The target is an ANTAR domain-containing protein from Aneurinibacillus danicus, or possibly one domain of it. Its site is mostly helical and mixes arginines with hydrophobic side chains.

Target sequence: MDMTKEIHQLKIRLKERKVIDKAKEILAELKNISLAEAYQMLRLKAMSDRQSIETVSRSIVTAYDLIQIEKGKSKNHS

The starting binder is an antibody Fv: VH: EVQLVESGGGLVQPGGSLRLSCAASGFLLNNVILDWVRQAPGKGLEWVADVKVNTLSEIYNQRFKGRFTLSVDRSKNTLYLQMNSLRAEDTAVYYCARIDKKTLSMAYWGQGTLVTVSS VL: DIQMTQSPSSLSASVGDRVTITCKASQDIIIPLAWYQQKPGKAPKLLIYSASSLLTGVPSRFSGSGSGTDFTLTISSLQPEDFATYYCQQDFSRPYTFGQGTKVEIK

The predicted pose of the binder on its target:
Amino acid sequence: MDMTKEIHQLKIRLKERKVIDKAKEILAELKNISLAEAYQMLRLKAMSDRQSIETVSRSIVTAYDLIQIEKGKSKNHS
Amino acid sequence: EVQLVESGGGLVQPGGSLRLSCAASGFLLNNVILDWVRQAPGKGLEWVADVKVNTLSEIYNQRFKGRFTLSVDRSKNTLYLQMNSLRAEDTAVYYCARIDKKTLSMAYWGQGTLVTVSS
Amino acid sequence: DIQMTQSPSSLSASVGDRVTITCKASQDIIIPLAWYQQKPGKAPKLLIYSASSLLTGVPSRFSGSGSGTDFTLTISSLQPEDFATYYCQQDFSRPYTFGQGTKVEIK
């Protein structure tokens, strides 16, 4: 058994799960919907775009991080 | 009513070719995803391929090594599966199915067409 | 490819029994798991999607649960018409894959 390859694959799967979970949380917060509804939105978008859920989720997390940077800059305003 | 009707199955020799048809009715082939799923006699289900019809984006189970090809004829509202270099292990009932937009699962199935690959 | 392993392969039960079928994924698929019923000579019929959501028109005695790698289909009170083979299927990533099936026989 090649333990190095197996550990690498486990790390990849963990990163995939983390980004999907983060995208669900972001959508649930921004859209004021349940996590189940947020996941359904991710699945629909992934199927429509013929992309993995991970790819769609990564795009959402990236966009959210940019928005959070802007919110941090204006947080003291309100 | 959504209906899918497979046809074109039959007896074919190893190394031969066969084209299966899936005629759709009750909906137009446009913004839908259609799948082929097969079942060898007495065995389980195996996903073959799907296509998103409006973009002609095709995804195949790599197990079939490019031997199987999808095509769509919108004027006939029909999905095709071209099968080449057939082997005995390709003997199966071939089902056409449609992904349901609400469930994102295969909610609509045809009754299948039998392909027998034998000398 | 994600392997789906069902157990048991077959079972016999009486009308009214509670029946439980399990499905284990070879990797974490989160939730996109469907359950199908197939009767002899017929195409599969979708029962449950997203692990636990019951398709409209499916009797409420059917339920699904689980997430991650371990999933369960339950029939709370088995009826004569439930004689069939049941398949789980992951639709998390392509190629979509099915369990090997569980044949339910009525005593």

Numbering runs sequentially along each chain, and binder residues are marked heavy or light. Initially, the light chain meets target Arg13, Arg17, Ile20, Tyr39 and Arg43, while the heavy chain reaches Gln40, Arg43, Leu44, Met47, Ser48 and the loop residue Arg50. Every structure and change in binding here is predicted rather than measured.

Against the target, the heavy Ile33Val/Thr103Lys mutant is predicted to perform worse than the starting design. Originally, heavy Ile33 rests on target Met47 and heavy Thr103 grazes target Arg43. Lysine might be repelled by that arginine, but the mutant cannot be placed reliably, so the cause is uncertain.

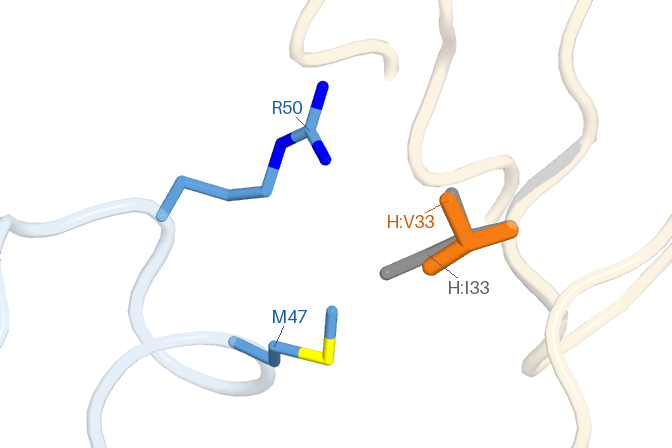
Heavy Ile33Val is overlaid on the earlier pose near target Met47 and Arg50, with the old side chain gray, the new one orange and target residues blue. Throughout, dashed lines are the polar contacts of just the one model drawn; the discussion ignores those that don't recur across predictions.

In the light Arg94His mutant, predicted recognition of the target is better. The arginine holds a positive charge close to target Arg50, whereas the largely neutral histidine only brushes it. Relief of repulsion probably explains the gain, and the replacement is kept.

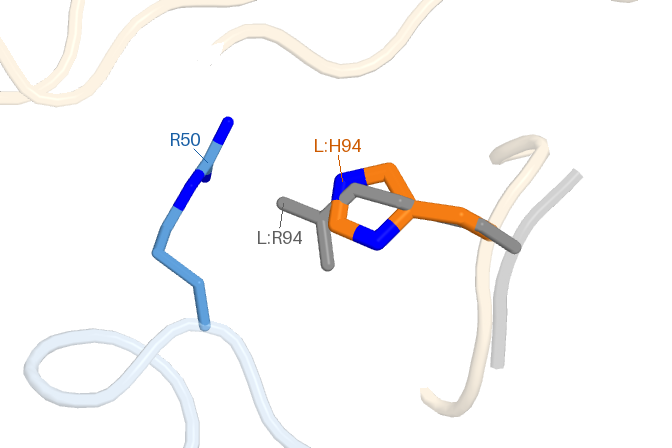
Light Arg94His is shown beside target Arg50.

Once heavy Lys101Glu/Leu104Val is made, the modelled interaction is strengthened, and both replacements are carried forward. Heavy Glu101 lies against target Leu44, where lysine had no steady contact. Heavy Val104 retains leucine's packing on target Arg43, Leu44 and Met47 and its backbone hydrogen bond to Arg43. The charge reversal may suit this basic site, though its share is not isolated.

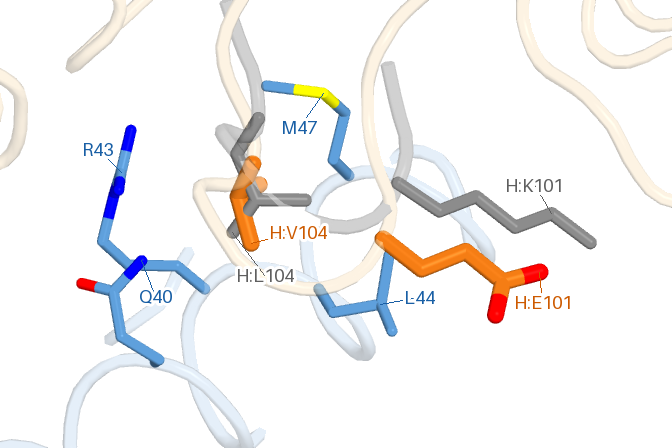
Heavy Lys101Glu/Leu104Val is shown with target Gln40, Arg43, Leu44 and Met47.

The light Asp28Trp mutant is expected to perform worse than the best design so far. Tryptophan keeps contact with target Arg13 and adds Leu14, but gives up aspartate's salt bridge to Arg17. The added surface apparently cannot repay the lost charge pair.

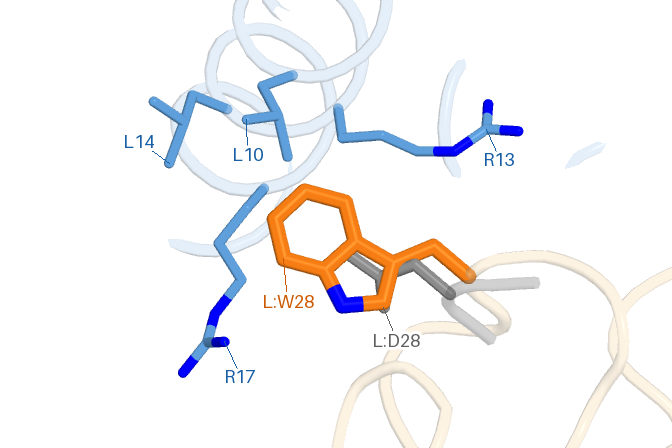
Light Asp28Trp is shown with target Arg13, Leu14 and Arg17.

With heavy Lys52Thr/Ser57Asn, computed recognition is far poorer. Heavy Lys52 stretches across target Ser48 and Arg50, while the shorter threonine offers only a hydrogen bond to Arg50. Heavy Asn57 maintains serine's packing and backbone hydrogen bond with that arginine. Losing the long side chain is a plausible cause, although asparagine may contribute.

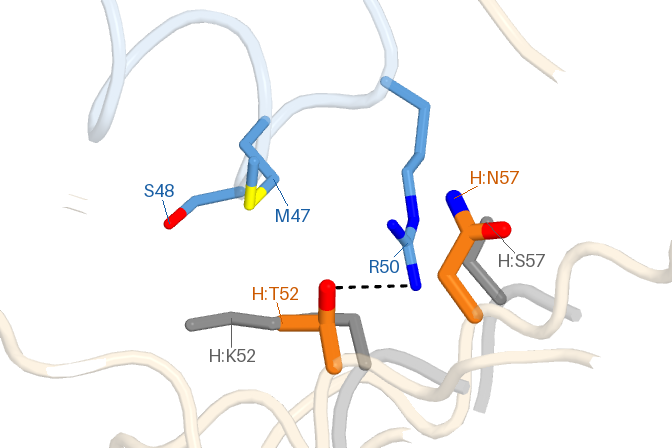
Heavy Lys52Thr/Ser57Asn is shown with target Ser48 and Arg50.

Heavy Ile33His/Val104Leu undermines the predicted interaction. Histidine touches target Met47, as isoleucine does, and adds a hydrogen bond to its backbone. Leucine keeps valine's contacts, while neighbouring heavy Thr103 loses backbone hydrogen bonds to target Gln40 and Arg43. A polar ring may suit methionine poorly, but the two effects cannot be separated.

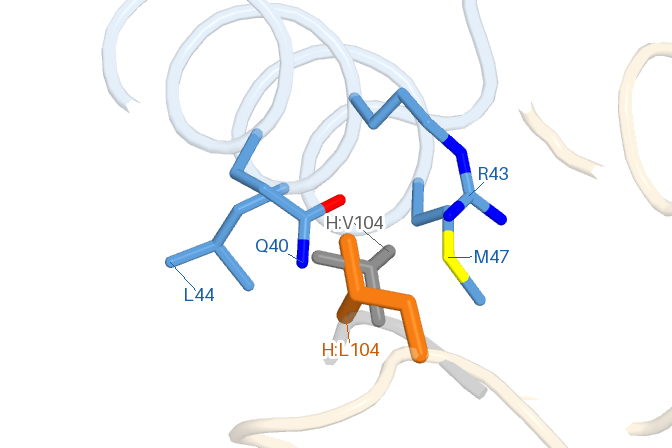
Heavy Val104Leu is shown with target Arg43, Leu44 and Met47.

The heavy Asn31Asp/light Phe92Tyr mutant is modelled as outperforming the best design so far, and takes its place. Light Phe92 sits against target Ile53, whereas tyrosine's hydroxyl forms a hydrogen bond with target Glu16. Heavy position 31 has no steady contact in either form. The new bond may help, as may aspartate's attraction to a basic surface from a distance.

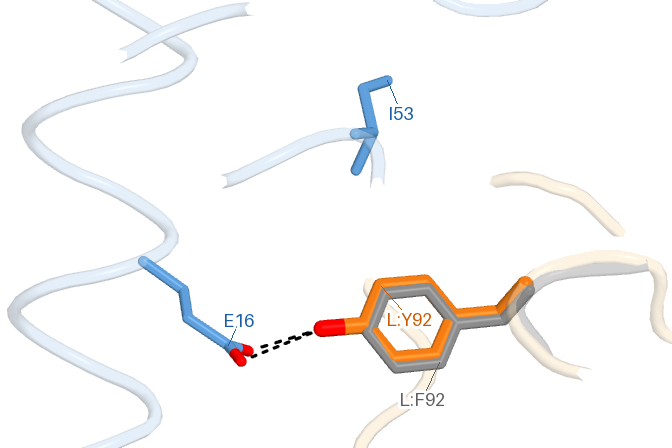
Light Phe92Tyr is shown with target Glu16 and Ile53.

In the heavy Val104Leu/light Pro32Asp mutant, expected recognition is better, and both replacements stay. Light Pro32 merely touches target Arg43; aspartate forms a salt bridge with it, and both packs against and hydrogen-bonds to target Tyr39. Leucine covers the same residues as valine but loses the backbone bond to Arg43. The new polar contacts make aspartate the likelier contributor, though it is not tested alone.

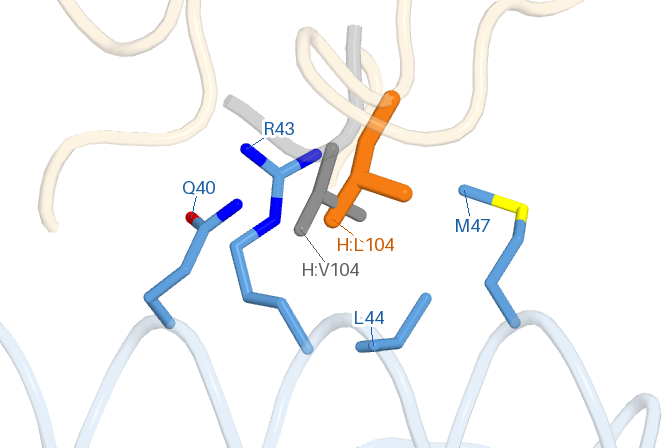
Heavy Val104Leu is shown with target Gln40, Arg43, Leu44 and Met47.

Once heavy Leu104Met/light Asp28Thr is made, the computed interaction weakens. Methionine keeps leucine's contacts and extends to target Gln40, but threonine makes no steady contact where aspartate paired with target Arg17. As with tryptophan at this position, the missing salt bridge is the likely cost.

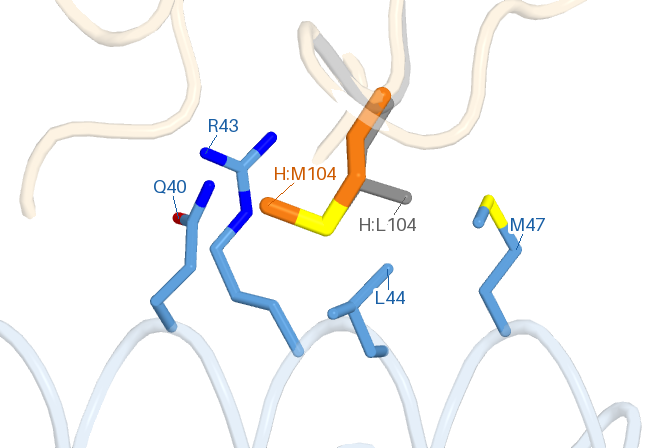
Heavy Leu104Met is shown with target Gln40, Arg43, Leu44 and Met47.

The heavy Lys52Arg mutant is predicted to perform on par with the best design so far, and is not adopted. Arginine spans target Ser48 and Arg50 as lysine does, adding a hydrogen bond to the Ser48 backbone without evident benefit. Either long, basic side chain seems adequate.

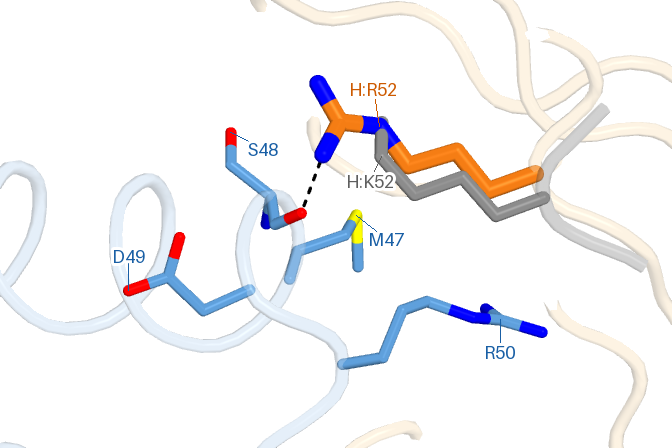
Heavy Lys52Arg is shown with target Ser48 and Arg50.

With light Ile30Tyr/Ile31Tyr, modelled recognition is poorer. Light Ile30 nestles among target Arg17, Ile20 and Tyr39; tyrosine leaves Arg17 and gains packing and a hydrogen bond with target Asp21. Light position 31 stays against target Tyr39, while light Ser50 loses its hydrogen bond to target Arg43. Two bulky rings may disturb the fit.

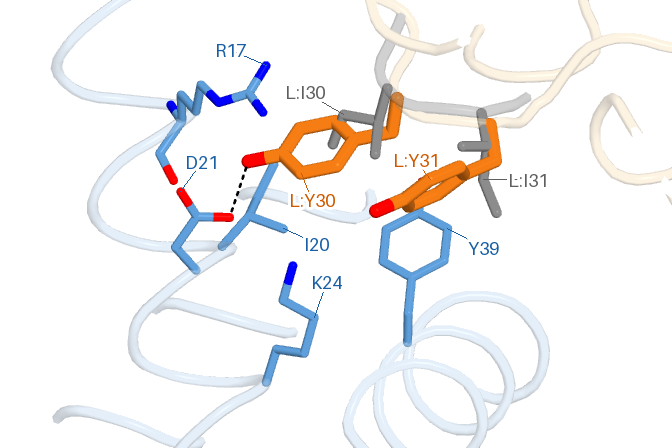
Light Ile30Tyr/Ile31Tyr is shown with target Arg17, Ile20, Asp21 and Tyr39.

Light Asp28Ile/Ile30Val undermines the expected interaction. Light Ile28 touches target Arg17 but cannot replace the salt bridge, and light Val30 withdraws from target Arg17 and Ile20, keeping only Tyr39. Either loss could matter, though the first echoes the earlier removals of this aspartate.

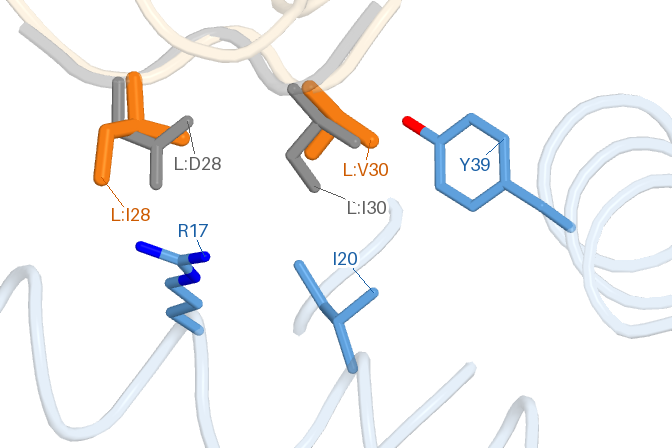
Light Asp28Ile/Ile30Val is shown with target Arg17, Ile20 and Tyr39.

The heavy Ile33Val/light Tyr92Asp mutant is computed to perform worse than the best design so far. Valine preserves contact with target Met47. Light Tyr92, which by now rests on target Ile53, gives way to an aspartate that pairs with target Arg13, and light Gln27 loses its hold on that arginine. The salt bridge may not compensate for these lost contacts.

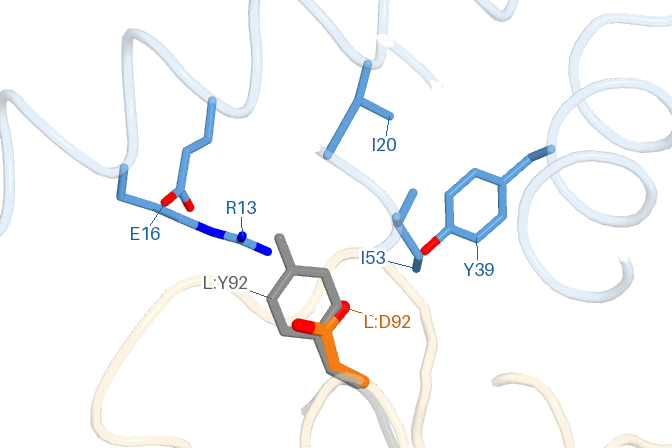
Light Tyr92Asp is shown with target Arg13, Glu16 and Ile53.

In the heavy Ile59Glu mutant, predicted recognition is intact but no better, so isoleucine stays. Isoleucine lies against target Arg50, while glutamate scarcely reaches it and forms no salt bridge. An opposite charge nearby does not guarantee a gain.

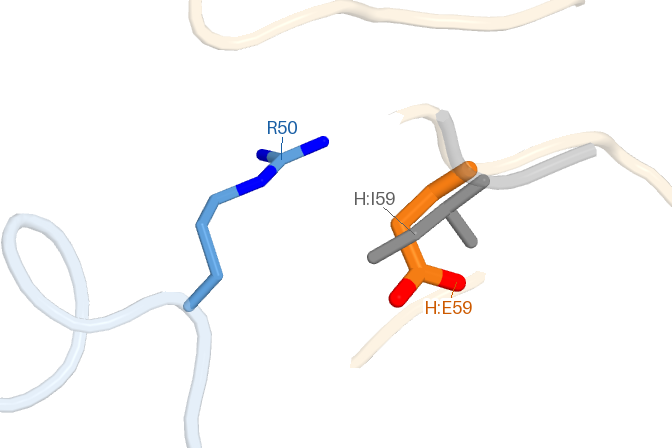
Heavy Ile59Glu is shown beside target Arg50.

Once heavy Ala107Leu/light Asp91Glu is made, the modelled interaction is preserved, and neither replacement is kept. Heavy position 107 has no steady contact either way, and glutamate retains aspartate's salt bridge to target Arg43. That pairing appears to tolerate the longer acid.

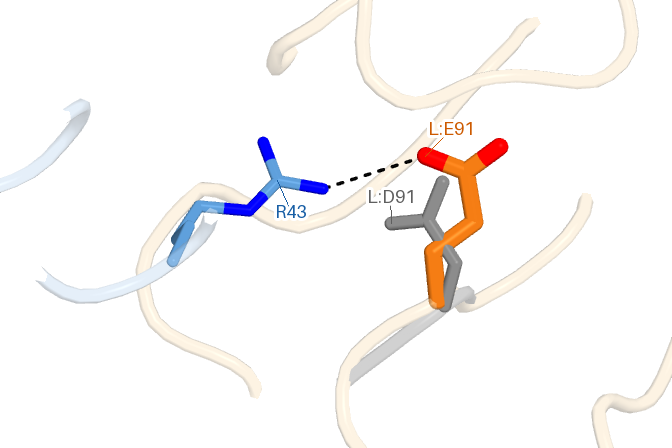
Light Asp91Glu is shown beside target Arg43.

Heavy Ile33Val alone is expected to perform on par with the best design so far, which stands. The smaller side chain still reaches target Met47. This points to light Tyr92Asp as the cause of the earlier paired loss and, less securely given the different background, to heavy Thr103Lys in the first mutant.

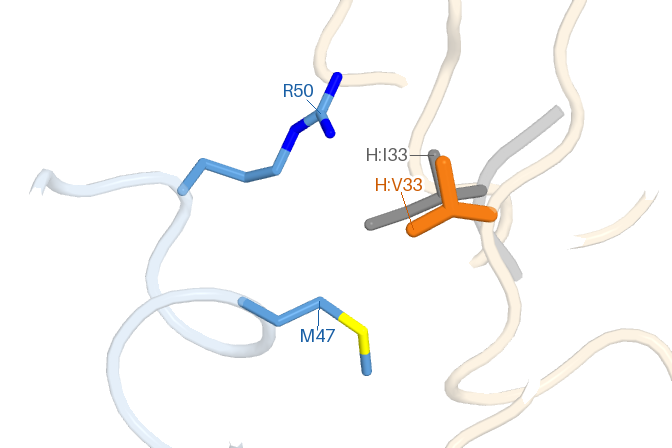
Heavy Ile33Val is shown with target Met47 and Arg50.

With heavy Ile99Phe/light Ile30Val, computed recognition is essentially unchanged, and the pair is set aside. Phenylalanine only grazes target Met47, against which isoleucine packs. Valine loses target Ile20 but keeps Arg17 and Tyr39, while light Tyr92 picks up Ile20. This tolerance suggests that Asp28Ile was the costlier part of light Asp28Ile/Ile30Val.

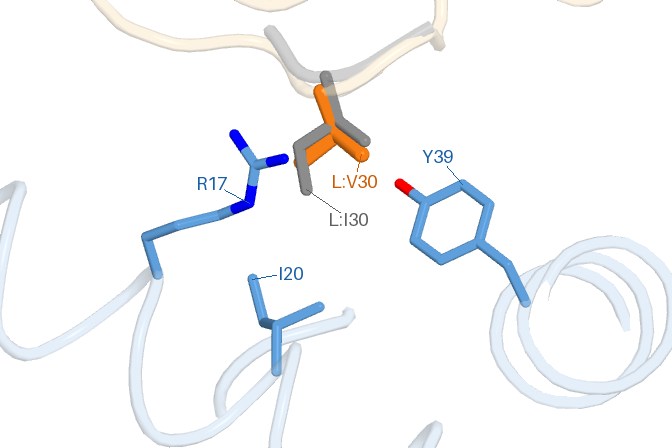
Light Ile30Val is shown with target Arg17, Ile20 and Tyr39.

The best design overall carries heavy Asn31Asp/Lys101Glu and light Pro32Asp/Phe92Tyr/Arg94His, with heavy position 104 back at leucine. It is predicted to bind far better than the starting design, through a confidently modelled interface.

Final sequence: VH: EVQLVESGGGLVQPGGSLRLSCAASGFLLNDVILDWVRQAPGKGLEWVADVKVNTLSEIYNQRFKGRFTLSVDRSKNTLYLQMNSLRAEDTAVYYCARIDEKTLSMAYWGQGTLVTVSS VL: DIQMTQSPSSLSASVGDRVTITCKASQDIIIDLAWYQQKPGKAPKLLIYSASSLLTGVPSRFSGSGSGTDFTLTISSLQPEDFATYYCQQDYSHPYTFGQGTKVEIK

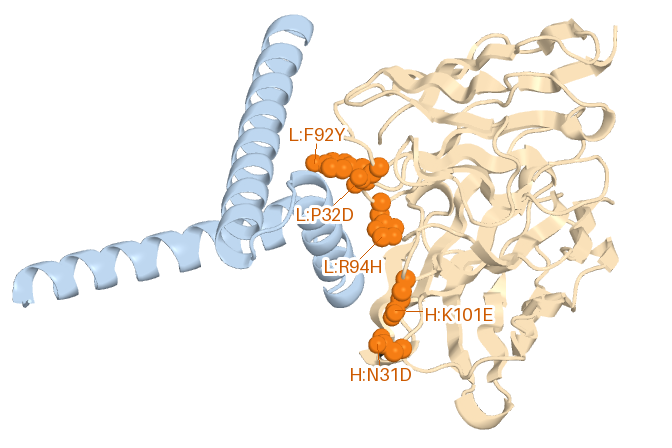
The final complex shows the target in pale blue, the binder in pale orange and side chains that differ from the start as orange spheres.

For this target, the predictions favor acids placed where they can pair with its arginines: light Asp28 with Arg17, light Asp32 and an acid at light 91 with Arg43, and heavy Asp50, never varied, with Arg50. They also favor aliphatic side chains at heavy 33 and 104 around target Met47, a compact hydrophobe at light 30, tyrosine at light 92, and a long lysine or arginine at heavy 52 across target Ser48 and Arg50.

The clearest things to avoid are removing the acid at light 28 and placing arginine at light 94, close to target Arg50. Paired replacements also caution against heavy Lys52Thr/Ser57Asn, tyrosines at both light 30 and 31, aspartate at light 92, histidine at heavy 33 and lysine at heavy 103. A new hydrogen bond or salt bridge is not enough in itself, especially when it displaces existing packing.